# Fitting a nanobody to a helical surface of flavin reductase

How does a binder cover a largely nonpolar surface without crowding it or stranding polar groups away from water? That problem arises on a flavin reductase from Micromonospora, whose sequence here may represent a single domain. The site is mostly helical and mixes large hydrophobic side chains with small and polar ones. All structures and outcomes below are computed, not measured.

Target: MAALDDRMGGEHLPRRPQWDCLACGREWPCDPARVRLAEAYGDSRINLAMYVGSLLFVATAELSDADPAELHERFIAWTR

Starting nanobody: EVQLVESGGGLVQAGGSLRLSCVASGITVSSSILAWYRQPPGNERDWVATIFSDLTLYADSVKGRFTVSRDNAKNTLYLQMNSLEPEDTATYYCWDFAESIWGQGTLVTVSS

Structure prediction before any mutation:
Amino acid sequence: MAALDDRMGGEHLPRRPQWDCLACGREWPCDPARVRLAEAYGDSRINLAMYVGSLLFVATAELSDADPAELHERFIAWTR
Amino acid sequence: EVQLVESGGGLVQAGGSLRLSCVASGITVSSSILAWYRQPPGNERDWVATIFSDLTLYADSVKGRFTVSRDNAKNTLYLQMNSLEPEDTATYYCWDFAESIWGQGTLVTVSS
């Protein structure tokens, strides 16, 4: 998965299982990660939502204490 | 309008089984990221399981005892609960991550 390729030199990628950003330490997807993802998918909001949804699926187990409405806002809502 | 309606809760003896249903409208369960949560009396909601496509993840406390499945023709998500214990007593909720919507919940009471 290109978003997890460490060769990009401090790219804003998620650290598992904590899901903080490897570059800035904020909750992933951080603002720079969101910009990069939106650019990578262009105007394909459906494909962006599907990709981020697949990451959320994994994150539900690793962030199991998180409020599911907050996970929706964090992972899904901004892709629209 | 998206709607989730849970059913199948009730009173069961420890060691028993129940199957919960979540009937969906306004979304397609086969392509949704859906989850089961439960809220024990007087406590916060706990994550139980998440299903996406043909993959399912379970909380450690229910692994091997609970199984999520779906019937695409009925647009329904199921939670099969086996080997129930008093600690499983809770209101069980179906959740859709994409629409950020809950069902009304269905109460499961497990007596010792």
């Amino acid at each position: 998965m290109a978003a997890l390729d460490d060769r990009m030199g401090g790219e804003h990628l998620p650290r598992r299982p904590q899901w903080d950003c490897l570059a800035c330490g904020r909750e992933w997807p951080c603002d720079p990660a969101r910009v990069r993802l939106a650019e990578a998918y262009g105007d394909s909001r459906i494909n962006l939502a599907m990709y981020v949804g697949s990451l959320l699926f994994v994150a539900t187990a690793e962030l199991s204490d998180a409020d599911p409405a907050e996970l929706h806002e964090r992972f899904i809502a901004w892709t629209r | 309008e998206v709607q989730l309606v849970e059913s199948g809760g009730g009173l069961v003896q420890a060691g028993g089984s129940l199957r919960l249903s979540c009937v969906a409208s306004g979304i397609t369960v086969s392509s949704s990221i859906l989850a089961w949560y439960r809220q024990p009396p007087g406590n916060e909601r706990d994550w139980v399981a998440t299903i996406f496509s043909d993959l399912t993840l379970y909380a450690d406390s229910v692994k091997g005892r609970f199984t999520v499945s779906r019937d695409n023709a009925k647009n329904t998500l199921y939670l099969q609960m086996n080997s129930l214990e008093p600690e499983d007593t809770a209101t069980y909720y179906c959740w859709d991550f994409a629409e950020s919507i809950w069902g009304q919940g269905t109460l499961v009471t497990v007596s010792s």

Numbering runs sequentially along each chain and follows no antibody scheme. Each mutant is built on and compared with the current lead, initially the starting nanobody.

In the starting model, the nanobody's CDR2 loop gathers around target F57. Its CDR3 loop lies against target P68 and H72, while framework residues Y37, W47 and W102 extend the contact surface.

## S100D

With S100D, the nanobody is predicted to bind far more loosely. Its CDR3 serine rests against target H72, but the aspartate mutant has no reliable placement. A carboxylate might seem a good partner for histidine, yet the cost of shedding its water may outweigh any attraction.

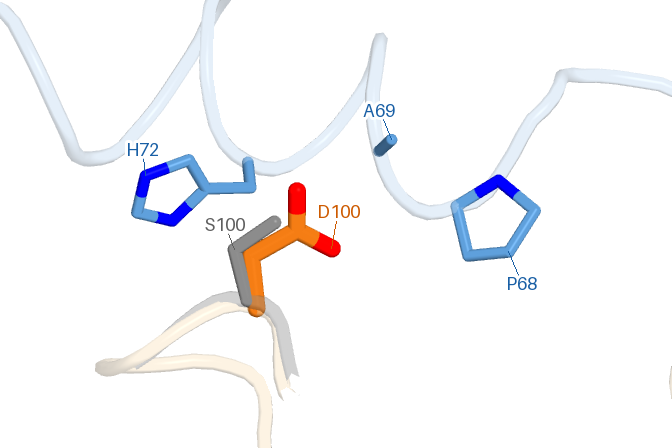
S100D overlaid on the earlier pose near target P68, A69 and H72, with the old side chain gray, the new one orange and target residues blue. Throughout, dashed lines are the polar contacts of just the one model drawn; the text counts only contacts that most of the models share.

## F52M and W95N

The mutant with F52M and W95N is a much weaker predicted binder than the current lead. Nanobody F52 in CDR2 meets target S54 and F57, while W95 in CDR3 covers target P68 and A69. Without these two aromatic faces, the model settles on no dependable complex. Either loss could be responsible.

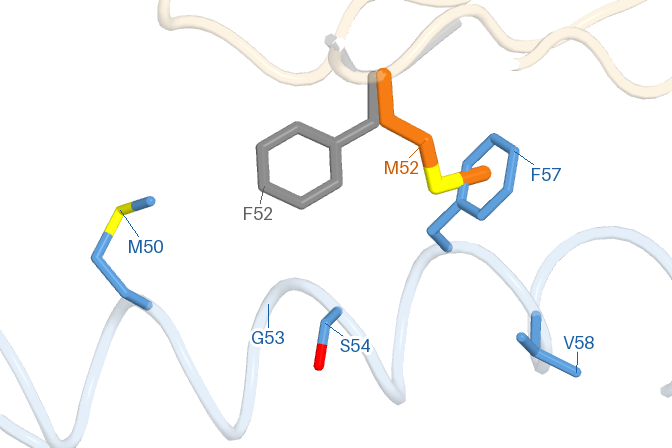
F52M overlaid on the earlier pose near target S54 and F57.

## I33L

Carrying I33L, the nanobody forms a stronger predicted interaction. The CDR1 isoleucine reaches only target G53, whereas leucine adds target L56 and F57. The two are isomers, so the gain probably comes from shape: leucine branches farther from the backbone, placing its methyl groups nearer those hydrophobic neighbors. This mutant becomes the current lead.

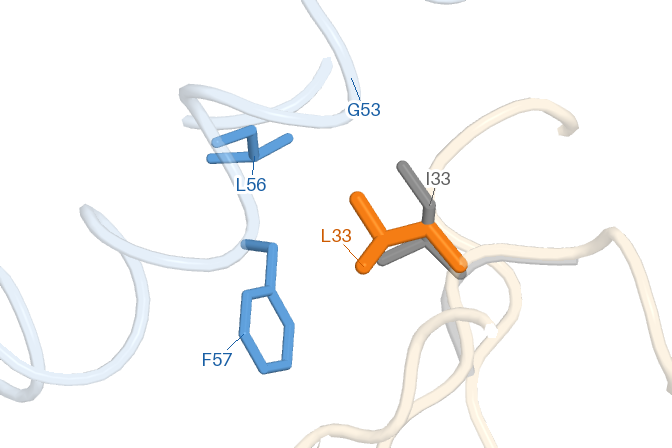
I33L beside target G53, L56 and F57.

## L57F

Once L57F is introduced, the predicted interaction weakens sharply. The nanobody's CDR2 leucine lies against target F57 and A61, and its replacement leaves the binding geometry uncertain. A rigid ring may be harder to accommodate there.

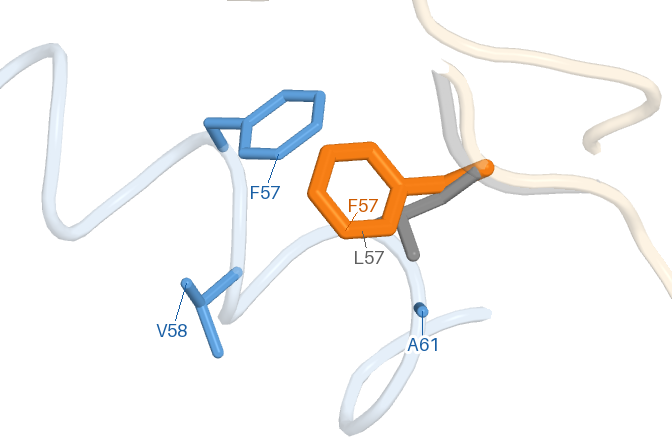
L57F overlaid on the earlier pose near target F57, V58 and A61.

## T50D and L57F

The mutant combining T50D and L57F appears, in the model, to bind less strongly than the current lead. Nanobody T50 in CDR2 normally touches target F57 and T60 and hydrogen-bonds to the latter. The mutant docks differently: its aspartate hydrogen-bonds to target H72 and forms a salt bridge with target R80, while its new phenylalanine meets that same histidine. These attractive pairings apparently do not repay the loss of the original fit.

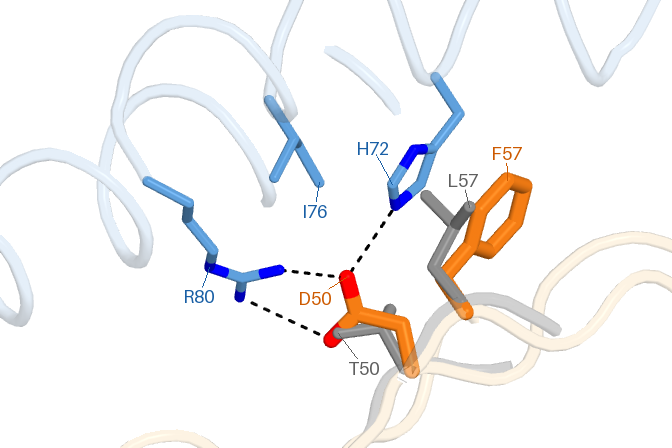
T50D and L57F near target H72, I76 and R80, with the old binder overlaid on the new pose.

## F52L and F97Y

With F52L and F97Y, predicted binding is far looser, and no trustworthy pose emerges. Nanobody F97 in CDR3 nestles among target L56, T60, P68 and L71, where a tyrosine hydroxyl could lack room or a partner. However, the nanobody also loses the ring that meets target S54 and F57, so the cause is unresolved.

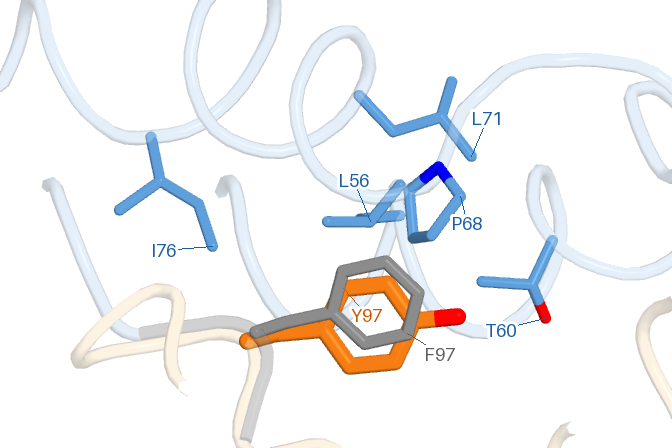
F97Y overlaid on the earlier pose among target L56, T60, P68 and L71.

## T50Q

The T50Q mutant is a much weaker predicted binder, with no well-defined complex. Glutamine can form hydrogen bonds, but its longer chain probably cannot reproduce threonine's close approach to target T60 while fitting beside target F57.

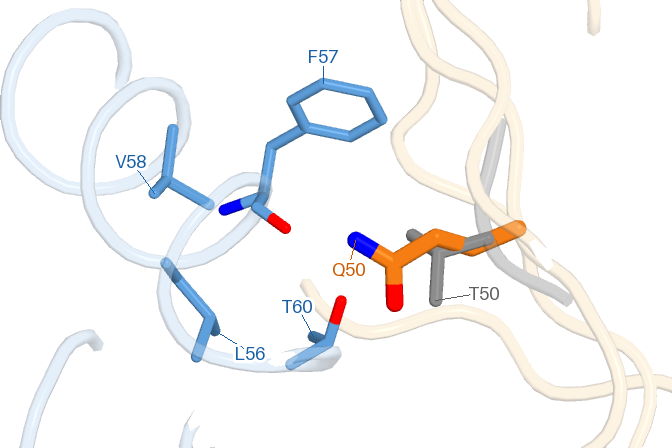
T50Q overlaid on the earlier pose near target F57 and T60.

## I51K and W95L

Carrying I51K and W95L, the nanobody forms a far weaker predicted interaction. Its CDR2 isoleucine only grazes target F57, but W95 covers target P68 and A69. The mutant shifts to another pose, in which the lysine has no consistent target partner and the leucine just brushes target R16. Losing tryptophan's broad face may matter, as may placing a charge where isoleucine could support the fold.

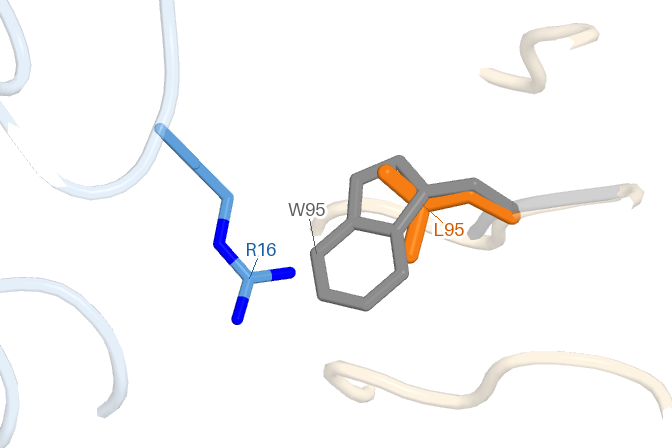
W95L near target R16, with the old binder overlaid on the new pose.

## T56V

Once T56V is introduced, the predicted interaction is essentially unaltered. Both side chains at this CDR2 position only skim target F57, so exchanging a hydroxyl for a methyl probably buries little extra surface. The current lead keeps threonine.

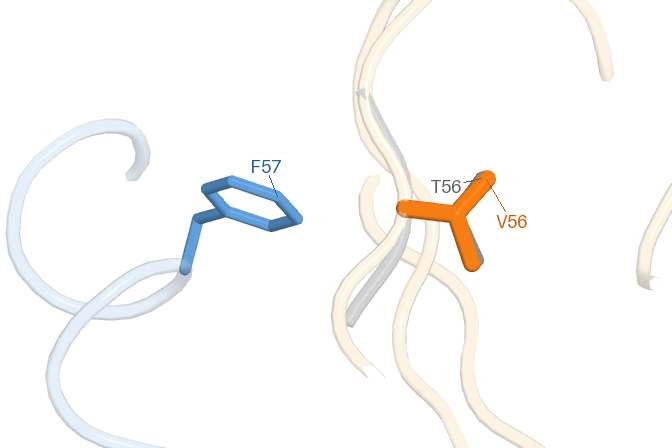
T56V beside target F57.

## T50Y and W95Q

The mutant with T50Y and W95Q is expected to bind much less strongly than the current lead, and its placement is uncertain. Tyrosine puts a large ring where threonine fits against target F57 and T60, while glutamine removes the aromatic cover from target P68 and A69. Crowding and lost coverage could both contribute.

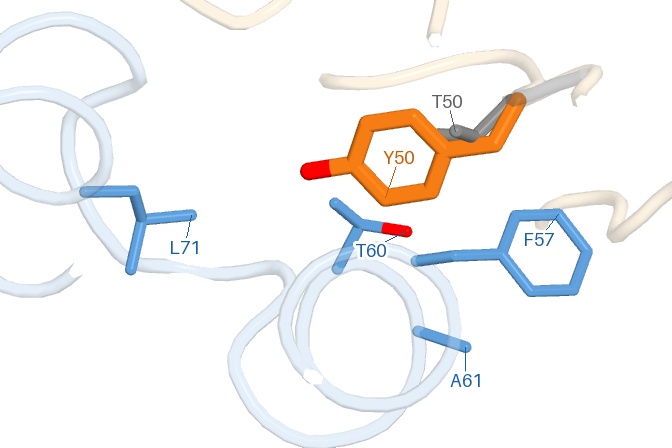
T50Y overlaid on the earlier pose near target F57, T60 and A61.

## F52I and T56P

With F52I and T56P, predicted binding is far looser, and the model finds no convincing arrangement. Isoleucine replaces the ring that meets target S54 and F57. Nanobody T56 makes little contact, but proline restricts the backbone and could distort CDR2. The two effects cannot be separated.

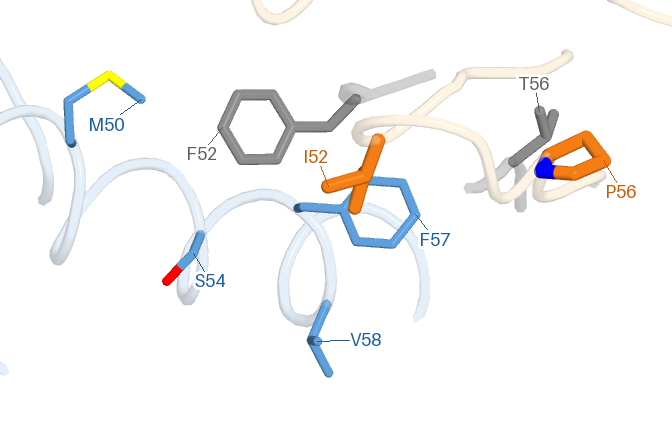
F52I and T56P overlaid on the earlier pose near target M50, S54, F57 and V58.

## L57V

The L57V mutant is predicted to be comparable to the current lead. Valine preserves leucine's contacts with target F57 and A61, suggesting that a smaller aliphatic group suffices. With no clear gain, leucine stays.

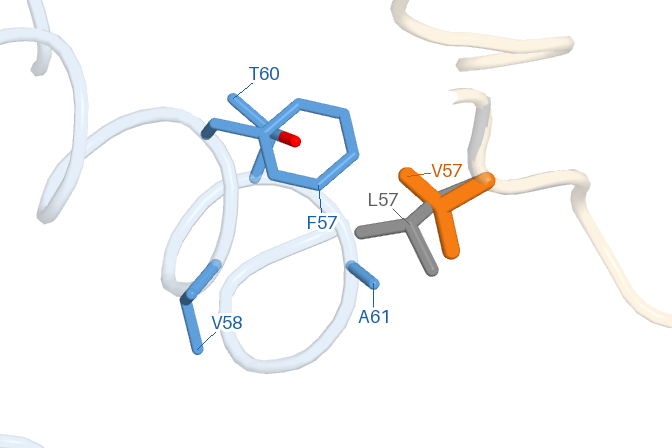
L57V beside target F57 and A61.

## F97V

Carrying F97V, the nanobody forms a far weaker predicted interaction and has no reliable pose. Valine is hydrophobic, but probably too short to span target L56, T60, P68 and L71 as the ring does. Losing that anchor could also unsettle this residue's backbone hydrogen bond to target H72.

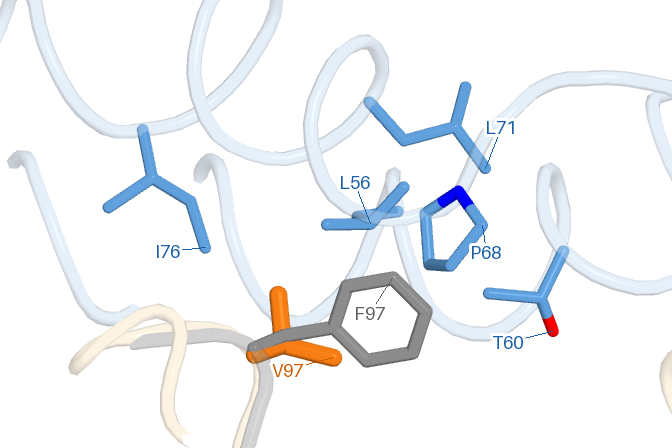
F97V overlaid on the earlier pose among target L56, T60, P68 and L71.

## T50W

Once T50W is introduced, predicted binding weakens greatly, leaving no credible complex. The bulky indole replaces the hydroxyl beside target T60. Together with the other mutations here, this suggests a tight space that suits a small, uncharged hydrogen-bonding group.

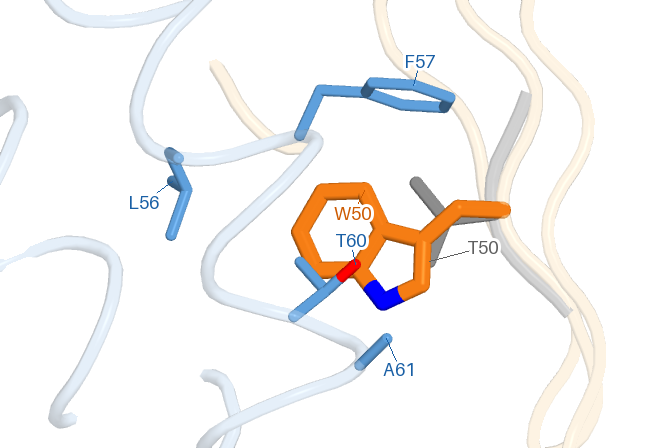
T50W overlaid on the earlier pose near target L56, F57, T60 and A61.

## L55Y and A98L

The mutant with L55Y and A98L appears, in the model, to bind more strongly than the current lead. In CDR2, tyrosine takes over leucine's contact with target F57. In CDR3, the current lead's A98 makes a backbone hydrogen bond to target R80, whereas leucine instead lies against target I76. Aromatic contact and wider hydrophobic coverage are both plausible benefits, but neither mutation is tested alone. Both join I33L in the current lead.

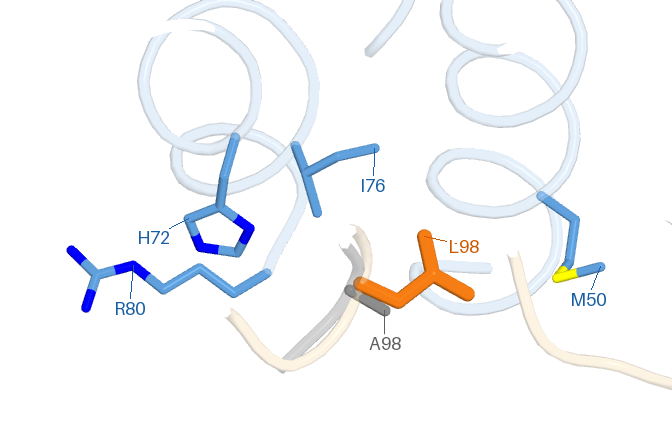
A98L near target H72, I76 and R80.

## L57F with Y55 and L98 in place

With L57F on this background, predicted binding is looser. The new ring touches target F57 and A61, where leucine now touches only the former. Elsewhere, however, nanobody W47 loses target T60 and nanobody F52 loses target G53. The extra bulk seems to gain a local contact by disturbing the wider fit.

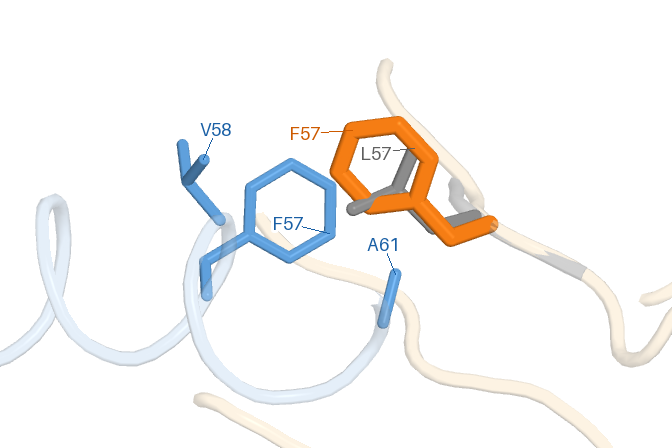
L57F beside target F57, V58 and A61.

## F52L and Y55N

The mutant with F52L and Y55N is a predicted match for the current lead. Leucine keeps target S54 and F57 but gives up target M50 and G53, while asparagine still meets target F57. Neither ring is therefore indispensable on this background, although the contacts do not explain why the reduced coverage costs so little. The pair is not carried forward.

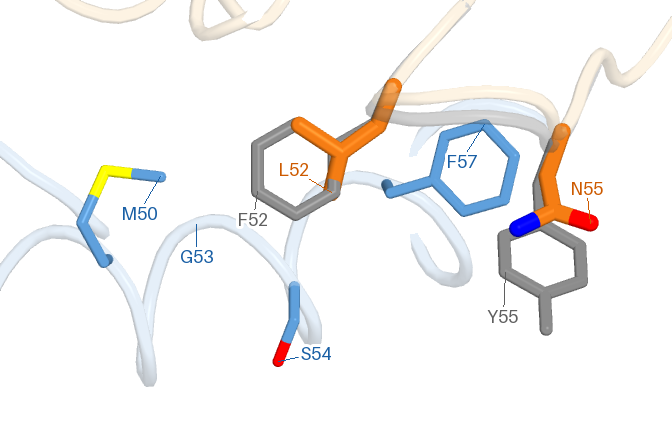
F52L and Y55N near target M50, G53, S54 and F57.

## The resulting design

The best design overall carries I33L, L55Y and A98L. It is predicted to bind more strongly than the starting nanobody, and its interface is modelled with confidence.

Final nanobody: EVQLVESGGGLVQAGGSLRLSCVASGITVSSSLLAWYRQPPGNERDWVATIFSDYTLYADSVKGRFTVSRDNAKNTLYLQMNSLEPEDTATYYCWDFLESIWGQGTLVTVSS

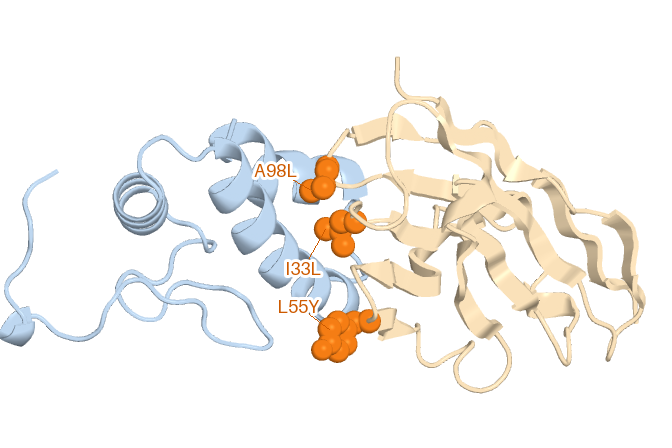
The final complex, with the target pale blue, the binder pale orange and side chains that differ from the start shown as orange spheres.

## What this target wants from a binder

The predictions favor closely fitted hydrophobic side chains around two centers, target F57 and target P68. At the first, nanobody L33 reaches across target G53, L56 and F57, and nanobody T50 supplies a compact hydrogen-bonding partner for target T60. Leucine or valine suits nanobody position 57. Its positions 52 and 55 accept aromatic rings or, changed together, leucine and asparagine.

At the second center, the predictions favor keeping nanobody F97 in its pocket and S100 beside target H72. Nanobody W95 also seems worth retaining, although it is only ever replaced alongside another mutation. Nanobody L98 extends coverage to target I76, and framework Y37, W47 and W102, all untested, complete the surface.

The changes to avoid in the nanobody are bulk at 50, phenylalanine at 57, shrinking the ring at 97 to valine, and aspartate at 100. A new contact is most promising when the rest of the interface stays seated.